The target is the DUF1033 domain-containing protein of Granulicatella balaenopterae.

Target sequence: MFQVKVMRGYSEPWWFFEDWQEDVINSQSYQGLATAKIAFNQLKEEYKVQFDHMKAKNNYCIAFWNDNDIEFCEECDDDVQIFTGILIVDQNNQLVIEKEVGEKSVKES

Starting nanobody, numbered sequentially along the chain: QVQLVESGGGLVQAGGSLRLSCAASGFTDYDYMMAWYRQAPGKEREWVAAIILEYGAKKYADSVKGRFTISRDNAKNTVYLQMNSLKPEDTAVYYCYVMKDGEYWGQGTQVTVSA

Predicted starting complex, target first:
């Protein structure tokens, strides 16, 4: 069981602050990783059109933002950038990390 | 090699203040998170506050909001925890933590708050 999650908050999705799930605005479940990857990639292509900037930590953890999406953060005592993140997690809410570059050097059989 | 050096712990009366410091070395950029955790005797370690060094986004556990302030000095690769209005329940070993490509932990500094 895998989930494709959308997050919105004051940081990229890969930091996993203790309360990170409070930033989740959408979550869809998939039986297999292959179908989760397809859904993630469709969302990634949609968001690439929607947002000016993109940064990836790995294949399945990506942050998107627009420069003008700024909000005052009382805890920070400053204005902060709003990020929209997308990620795939497993049933234990652990980030799926794809090792395709390393897996390309390790044959599938 | 990564090193985390904590300082500033001690004994203080309830209502008092302490400032903890954590100096990090061995990093080549500011693309990492520093945090404070604490562990009271017989209890599980709990998160207290975190800050992203590059741009300063911060978060606090509910139990310390309004009393504790996390801050950074990037020139020194140092993070501070200003602890005000301390309560006996804040008594714990406080650990500095870094998340970058892996996890790094300091050795801890004792904070004791007496009634």
């Amino acid at each position: 069981m895998f989930q494709v999650k959308v997050m919105r908050g004051y940081s990229e999705p890969w930091w996993f602050f203790e309360d990170w799930q409070e930033d989740v605005i959408n979550s869809q479940s998939y039986q297999g990783l292959a179908t989760a990857k397809i859904a993630f990639n469709q969302l990634k292509e949609e968001y690439k059109v929607q947002f000016d900037h993109m940064k990836a930590k790995n294949n399945y953890c990506i942050a998107f933002w627009n420069d003008n999406d700024i909000e005052f953060c009382e805890e920070c005592d400053d204005d902060v950038q709003i990020f929209t993140g997308i990620l795939i997690v497993d049933q234990n809410n652990q980030l799926v990390i794809e090792k395709e570059v390393g897996e390309k050097s390790v044959k599938e059989s | 090699q990564v090193q985390l050096v904590e300082s500033g712990g001690g004994l203080v009366q309830a209502g008092g203040s302490l400032r903890l410091s954590c100096a990090a070395s061995g990093f080549t950029d500011y693309d990492y998170m520093m945090a404070w955790y604490r562990q009271a005797p017989g209890k599980e370690r709990e998160w207290v506050a975190a800050i992203i060094l590059e741009y300063g986004a911060k978060k606090y556990a509910d139990s310390v909001k309004g009393r504790f302030t996390i801050s950074r000095d990037n020139a020194k690769n140092t993070v501070y925890l200003q602890m005000n209005s301390l309560k006996p329940e804040d008594t714990a070993v406080y650990y500095c933590y870094v998340m970058k490509d892996g996890e790094y932990w300091g050795q801890g500094t004792q904070v004791t708050v007496s009634a």

All structures here are computed rather than measured, so read every effect on binding as a prediction.

## Variant 1: positions 55 and 58

With Tyr55→Asn/Lys58→Gly, the binder is predicted to bind far less readily than the starting design, our first template. In the template's CDR2, Tyr55 hydrogen-bonds to target Glu12 and rests against Glu12 and Phe83, while Lys58 lies against target Cys76. The variant has no reliable pose, plausibly because both replacements remove contact surface. The template stands.

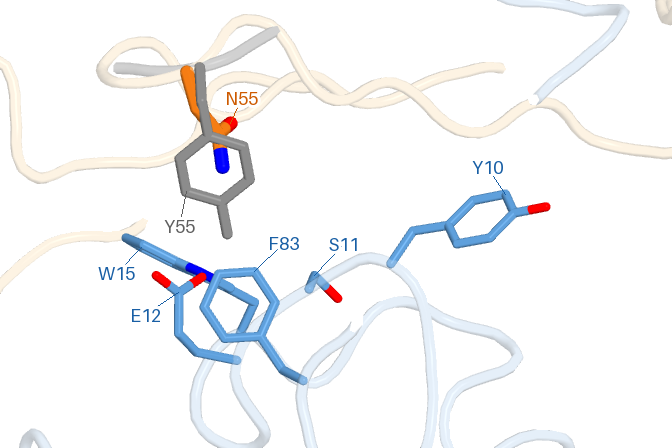
Tyr55→Asn near target Glu12 and Phe83, with the old side chain gray, the new one orange and target residues blue. Only one of the repeated predictions is pictured each time, with dashes for its possible hydrogen bonds; a bond that most other predictions lack is treated as absent in the text.

## Variant 2: positions 52 and 54

The Ile52→Val/Glu54→Ser variant is compared with the template, and its predicted binding is worse. Binder Ile52 covers target Trp15 and Phe17, whereas Glu54 has no steady partner. Valine is one carbon smaller and may cover those rings less well, but no dependable pose confirms this. Neither mutation is kept.

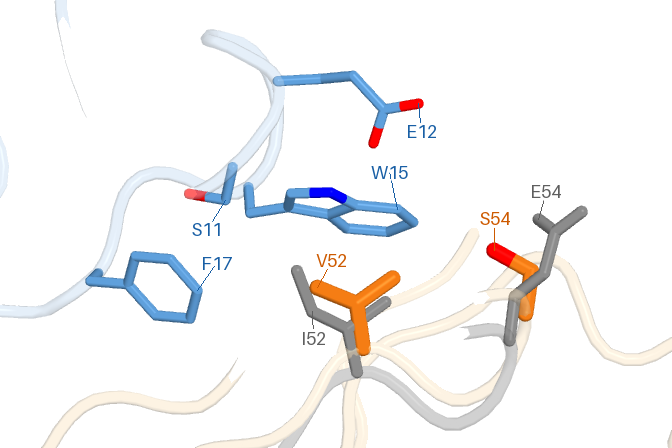
Ile52→Val/Glu54→Ser with target Ser11, Glu12, Trp15 and Phe17.

## Variant 3: positions 31 and 59

For Asp31→Phe/Lys59→Asn, the prediction is much poorer binding. Asp31 in CDR1 forms a salt bridge with target Lys55; Lys59 in CDR2 pairs with target Asp19 and Asp23 and touches Phe17. Neutral replacements cannot form these ion pairs, which may explain why the variant cannot be placed with confidence. It is discarded.

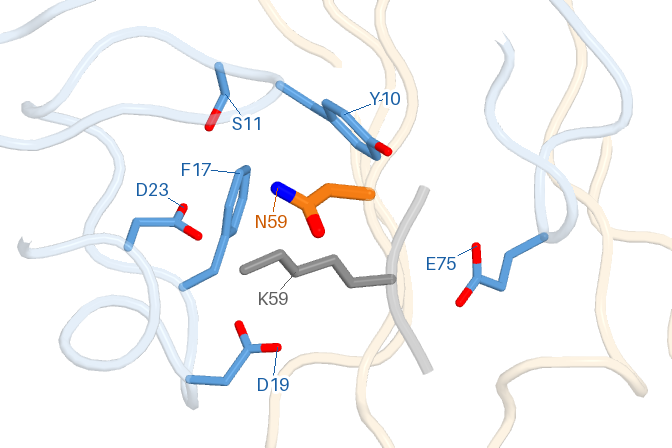
Lys59→Asn near target Phe17, Asp19 and Asp23.

## Variant 4: positions 32 and 50

The binder is changed by Tyr32→Arg/Ala50→Val, and the expected result is stronger binding. In CDR1, arginine only grazes target Trp15, as tyrosine did. In CDR2, valine retains alanine's contact with target Phe17 and offers the ring more hydrocarbon.

That may be the benefit, although the mutations are not tested separately. The gain comes despite Tyr55 losing its hydrogen bond, Lys59 losing target Phe17 and Asp23, and Asp31 approaching the like-charged target Glu12. This variant becomes the template.

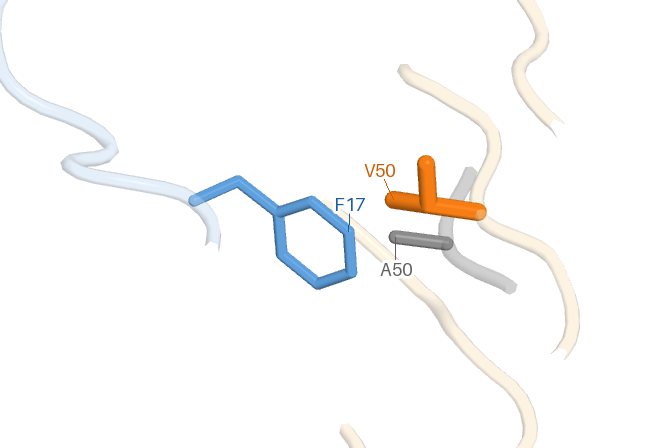
Ala50→Val beside target Phe17.

## Variant 5: positions 53 and 55

Carrying Leu53→Val/Tyr55→His, the binder is predicted to bind more readily. Neither side chain at CDR2 position 53 makes a lasting contact. His55 keeps tyrosine's contact with target Phe83 and restores the hydrogen bond to target Glu12, while binder Asp31 no longer sits close to that acid. Histidine's compact, polar ring seems suited to serving an aromatic and an acidic neighbor together. Both mutations enter the template.

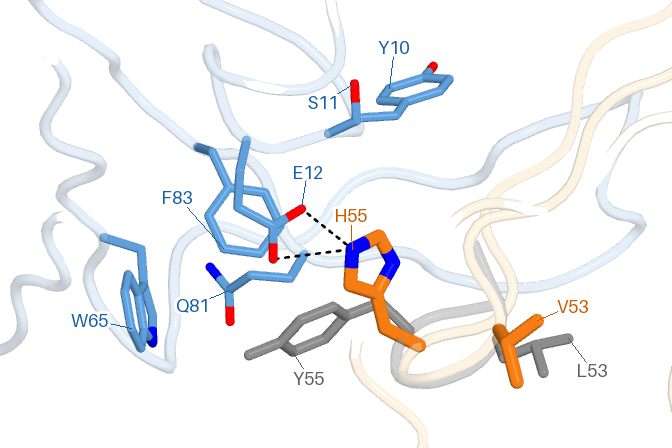
Leu53→Val/Tyr55→His near target Glu12 and Phe83.

## Variant 6: positions 55 and 57

Set against the template, His55→Ala/Ala57→Met is judged far worse in predicted binding. Ala55 still touches target Phe83 but cannot hydrogen-bond to Glu12. Met57 keeps alanine's contact with target Tyr10 and also reaches Phe17, while binder Ile52 loses target Ser11. The added nonpolar contact apparently fails to repay the lost bond, or methionine's bulk disturbs CDR2. The template is retained.

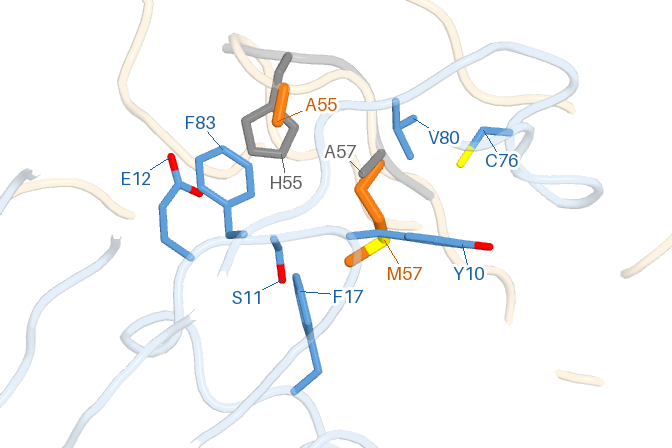
His55→Ala/Ala57→Met near target Tyr10, Glu12, Phe17 and Phe83.

## Variant 7: positions 50 and 101

Val50→Glu/Asp101→Phe gives a variant expected to bind far more weakly. It puts a charge where valine meets target Phe17 and removes the CDR3 acid that pairs with target Lys57. Burying a carboxylate and breaking a salt bridge could each be costly, and no trustworthy pose emerges to distinguish them. Both mutations are dropped.

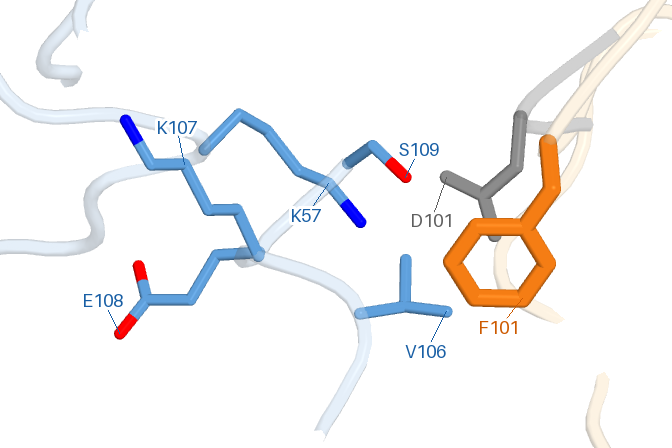
Asp101→Phe near target Lys57, Glu108 and Ser109.

## Variant 8: positions 32 and 101

The mutations are Arg32→Pro/Asp101→Ser, and a large impairment of binding is predicted. Binder Arg32 only brushes target Trp15, but proline could distort the CDR1 backbone. Serine, although polar, cannot replace Asp101's charge opposite target Lys57. The pose is uncertain, so both explanations remain tentative. The template is unchanged.

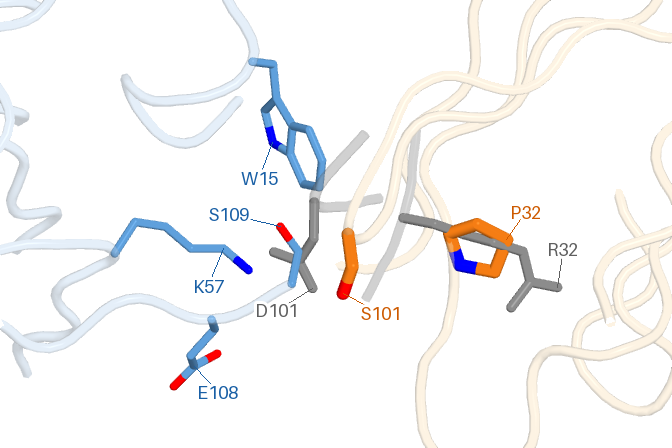
Arg32→Pro/Asp101→Ser overlaid on the template's pose, near target Trp15 and Lys57.

## Variant 9: positions 50 and 56

With Val50→Leu/Gly56→Asp, the modeled binder binds less readily. Leu50 still meets target Phe17, and His55 gains packing against target Glu12, but framework Trp47 loses target Glu18. Where Gly56 skimmed target Cys76, aspartate brings a negative charge near target Asp78. Repulsion, an oversized leucine or both could be responsible. The variant is set aside.

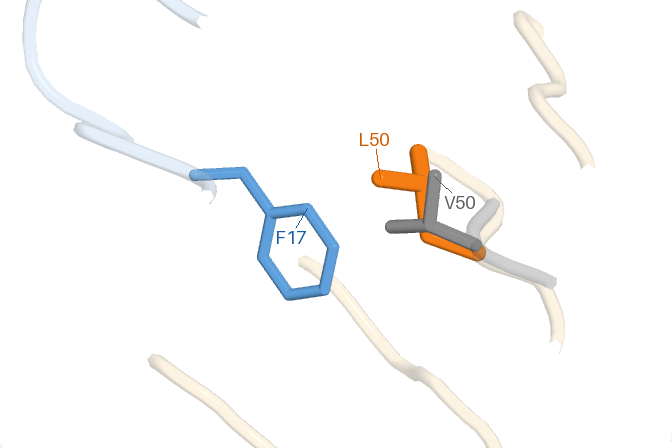
Val50→Leu next to target Phe17.

## Variant 10: positions 50 and 54

The Val50→Ala/Glu54→Ser variant is predicted to bind worse than the template. Serine removes an acid near target Glu12, which should ease repulsion, and His55 gains target Ser11. Ala50 still contacts target Phe17, but that ring exchanges binder Ala35, Tyr37 and Trp47 for Ile52 and Lys59.

Valine may therefore help seat the ring against the framework. However, Glu54→Ser also appears in variant 2 and could contribute to both declines. Val50 and Glu54 stay.

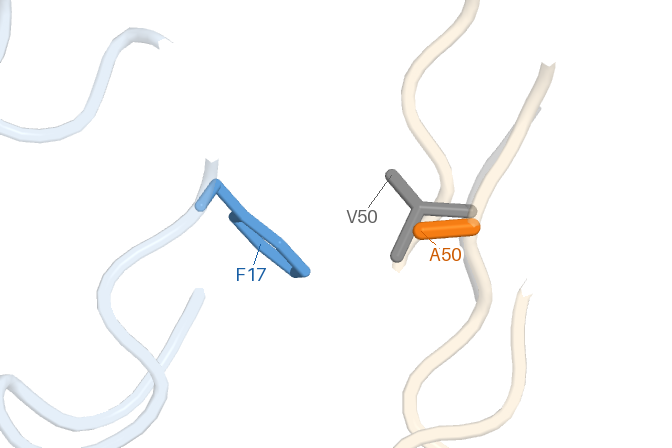
Val50→Ala with target Phe17.

## Variant 11: positions 35 and 50

For Ala35→Met/Val50→Gln, the calculation points to much weaker binding. Both original side chains, from CDR1 and CDR2 respectively, lie against target Phe17. Longer replacements probably crowd the ring, and glutamine adds a polar amide to a nonpolar contact. No convincing pose is found, and the template stands.

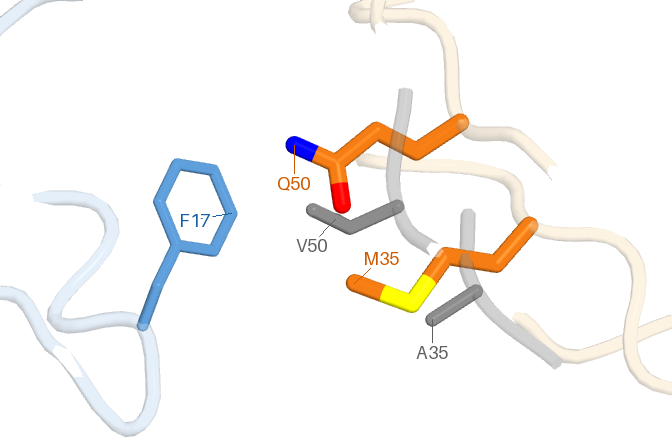
Ala35→Met/Val50→Gln around target Phe17.

## Variant 12: positions 30 and 52

The binder receives Tyr30→Asp/Ile52→Asn, and what follows is a predicted enhancement of binding. CDR1 position 30 has no steady partner before or after. Ile52 rested on target Ser11 and Trp15, whereas Asn52 hydrogen-bonds to Ser11 and Glu12. An amide plausibly suits this polar stretch of target loop better than hydrocarbon does.

Elsewhere, binder Asp31 gains target Trp15 while again nearing Glu12, and target Phe17 gains binder Tyr97 but loses Met33. The pair is carried into the template.

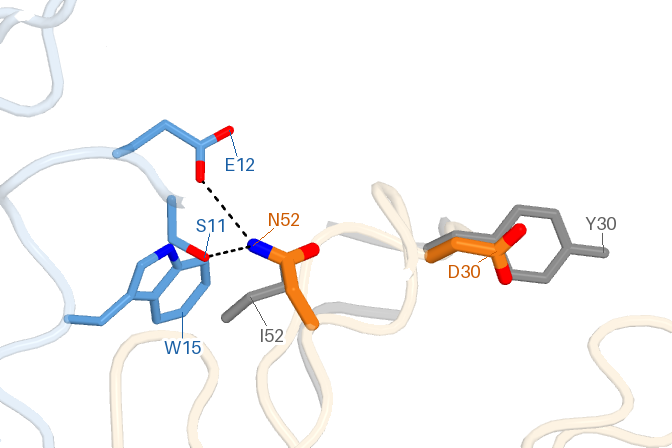
Tyr30→Asp/Ile52→Asn with target Ser11, Glu12 and Trp15.

## Variant 13: positions 32 and 97

Bearing Arg32→Glu/Tyr97→Leu, the binder is expected to bind far less readily. Position 32, at the fringe of target Trp15, becomes a third consecutive acid in CDR1, facing an already acidic target. Leucine also removes the CDR3 ring that meets target Phe17. Either could matter, but the pose is too uncertain to tell. Neither mutation is adopted.

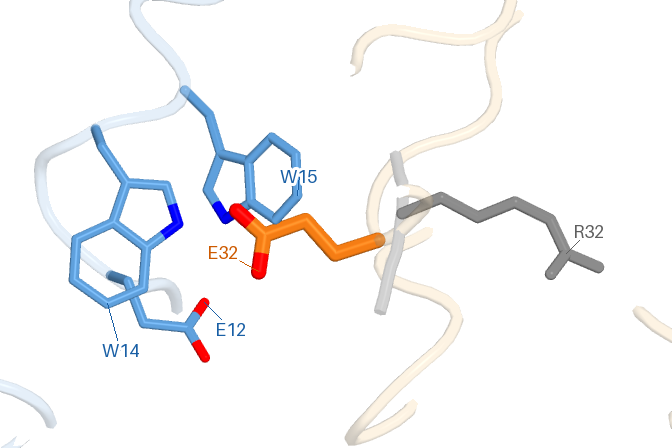
Arg32→Glu overlaid on the template's pose, near target Glu12, Trp14 and Trp15.

## Variant 14: positions 31 and 97

Compared with the template, Asp31→Leu/Tyr97→Gln is judged far worse in modeled binding. Binder Asp31 touches target Trp15 and pairs with Lys55, at the price of lying near Glu12. Leucine would remove the repulsion along with the salt bridge, while glutamine gives up Tyr97's aromatic contact with target Phe17. The losses seem to dominate, though no reliable pose results. The template is kept.

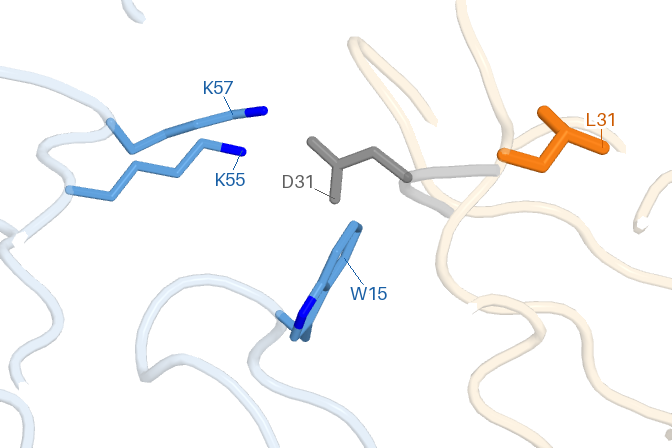
Asp31→Leu overlaid on the template's pose, near target Trp15, Lys55 and Lys57.

## Variant 15: positions 32 and 56

The prediction for Arg32→Met/Gly56→Val is that it binds about as well as the template. Methionine grazes target Trp15 just as arginine does, and valine skims target Val80 as well as Cys76. Both binder positions appear peripheral, and unless the effects cancel, a positive charge at 32 is dispensable. With no clear gain, the template remains.

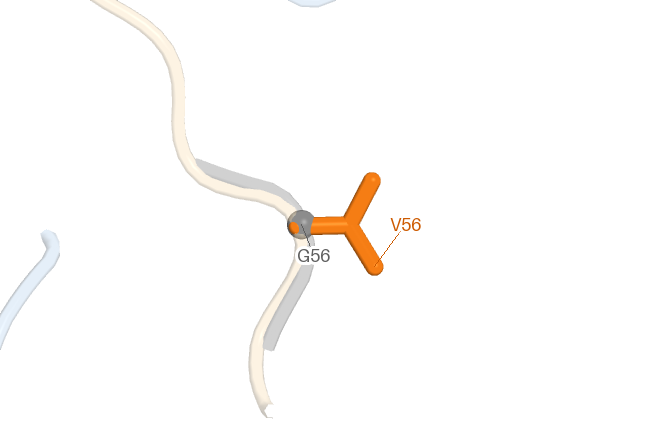
Gly56→Val, with no target residue close enough to be drawn.

## Variant 16: positions 50 and 97

The binder is altered by Val50→Gly/Tyr97→Phe, and predicted binding falls sharply. Glycine hardly reaches target Phe17, and Phe97 makes no steady contact in tyrosine's place. The target ring loses binder Ala35 and Tyr37, meeting Met33 and Lys59 instead, and Lys59 loses the template's salt bridge to target Glu22. As in variant 10, shrinking position 50 seems to unseat the ring, although the missing tyrosine hydroxyl may also matter. The variant is dropped.

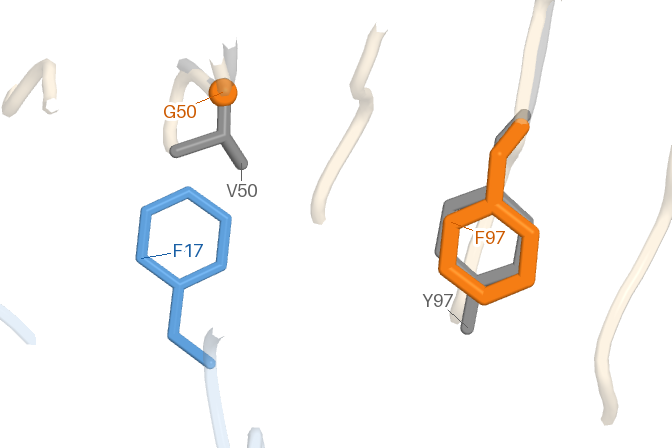
Val50→Gly/Tyr97→Phe around target Phe17.

## Variant 17: positions 52 and 55

With Asn52→Val/His55→Tyr, the binder is predicted to bind less readily. Val52 trades hydrogen bonds to target Ser11 and Glu12 for glancing contacts with these residues, Tyr10 and Trp15. Tyr55 lies against target Glu12 and Phe83 without histidine's hydrogen bond. Binder Met33 regains target Phe17, while Asp31 loses Trp15. Packing alone appears a poor substitute for the polar network, and the template is retained.

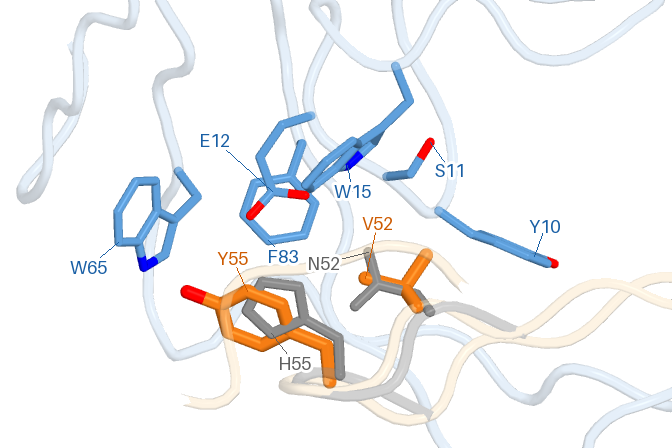
Asn52→Val/His55→Tyr near target Ser11, Glu12, Trp15 and Phe83.

## Variant 18: positions 57 and 101

The Ala57→Pro/Asp101→Lys variant is computed to bind far worse than the template. Proline constrains CDR2 where alanine meets target Tyr10, and lysine puts a positive charge where aspartate paired with target Lys57. Strain or repulsion could explain the result, but there is no dependable pose to inspect. Both mutations are rejected.

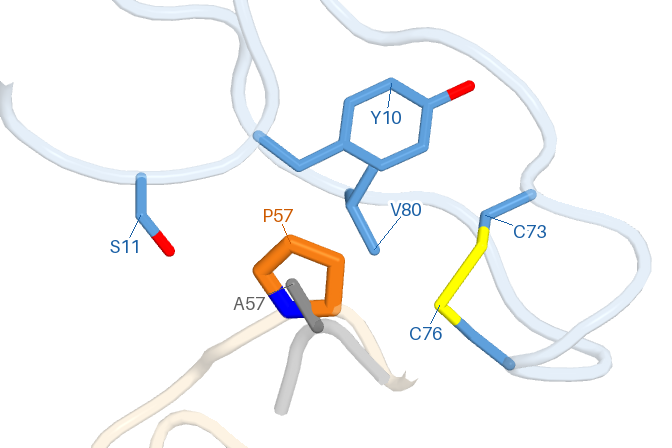
Ala57→Pro overlaid on the template's pose, near target Tyr10, Cys76 and Val80.

## Variant 19: positions 32 and 55

For Arg32→Lys/His55→Asn, the expectation is much weaker binding. Lysine preserves the charge and the marginal contact with target Trp15. Asn55 hydrogen-bonds to the backbone of target Tyr10, giving up histidine's contacts with Glu12 and Phe83. Binder Asn52 also loses its bond to target Glu12, and Lys59 its salt bridge to Glu22. Position 55 is the likelier cause, suggesting that polarity without a ring is insufficient there. The template stands.

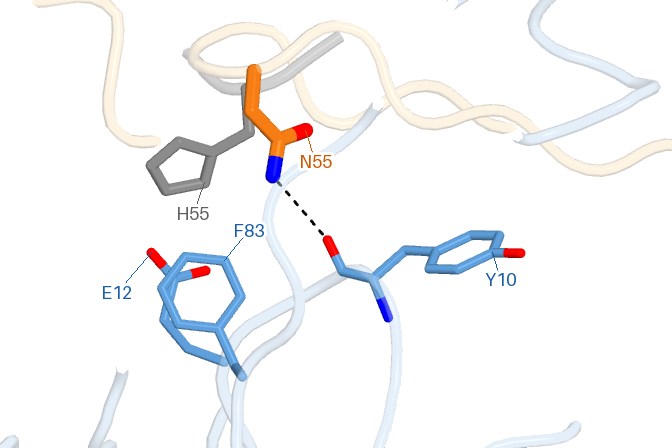
His55→Asn with target Tyr10, Glu12 and Phe83.

## What the target asks of a binder

The best design is variant 12, which carries Tyr30→Asp/Tyr32→Arg/Ala50→Val/Ile52→Asn/Leu53→Val/Tyr55→His. It has a confidently modeled interface and is predicted to bind far better than the starting nanobody.

Its sequence is: QVQLVESGGGLVQAGGSLRLSCAASGFTDDDRMMAWYRQAPGKEREWVAVINVEHGAKKYADSVKGRFTISRDNAKNTVYLQMNSLKPEDTAVYYCYVMKDGEYWGQGTQVTVSA

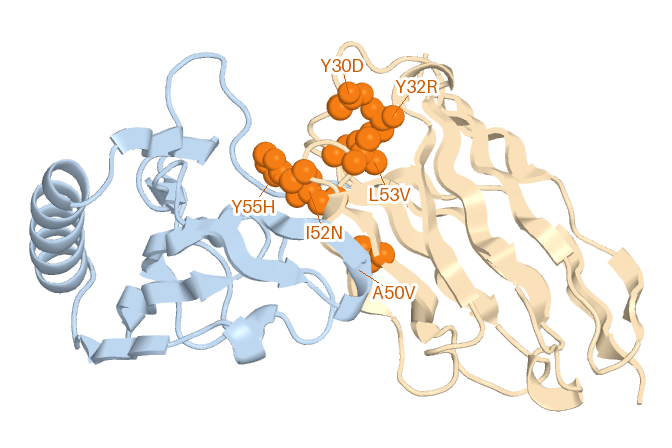
The whole final complex, with the target pale blue, the binder pale orange and side chains that differ from the start as orange spheres.

Because mutations come in pairs, preferences at single positions are inferences. The predictions favor a snug, largely nonpolar seat for target Phe17, built from binder Ala35, Tyr37, Trp47, Val50 and Tyr97, with Met33 and Met99 covering target Trp15. Position 50 appears to need a compact, branched hydrocarbon, and position 97 fares best as tyrosine.

At target Ser11 and Glu12, the predictions favor hydrogen bonding: an amide at binder position 52, and at 55 a histidine whose ring also meets target Phe83. Alanine at 57 suits target Tyr10, and binder Lys58 rests against target Cys76.

Around these contacts, the favored design matches charges. Binder Asp31 and Asp101 pair with target Lys55 and Lys57, and binder Lys59 and Lys65 with target Glu22 and Glu75. Framework Tyr37 and Tyr60 add hydrogen bonds to target Glu18 and Glu75.

The predictions argue against removing the charges at binder positions 31, 59 and 101, crowding or hollowing out the seat for target Phe17, and giving up the hydrogen bonds to target Glu12. They also caution against proline or a new acid at binder position 32, an acid at 56, and proline or extra bulk at 57.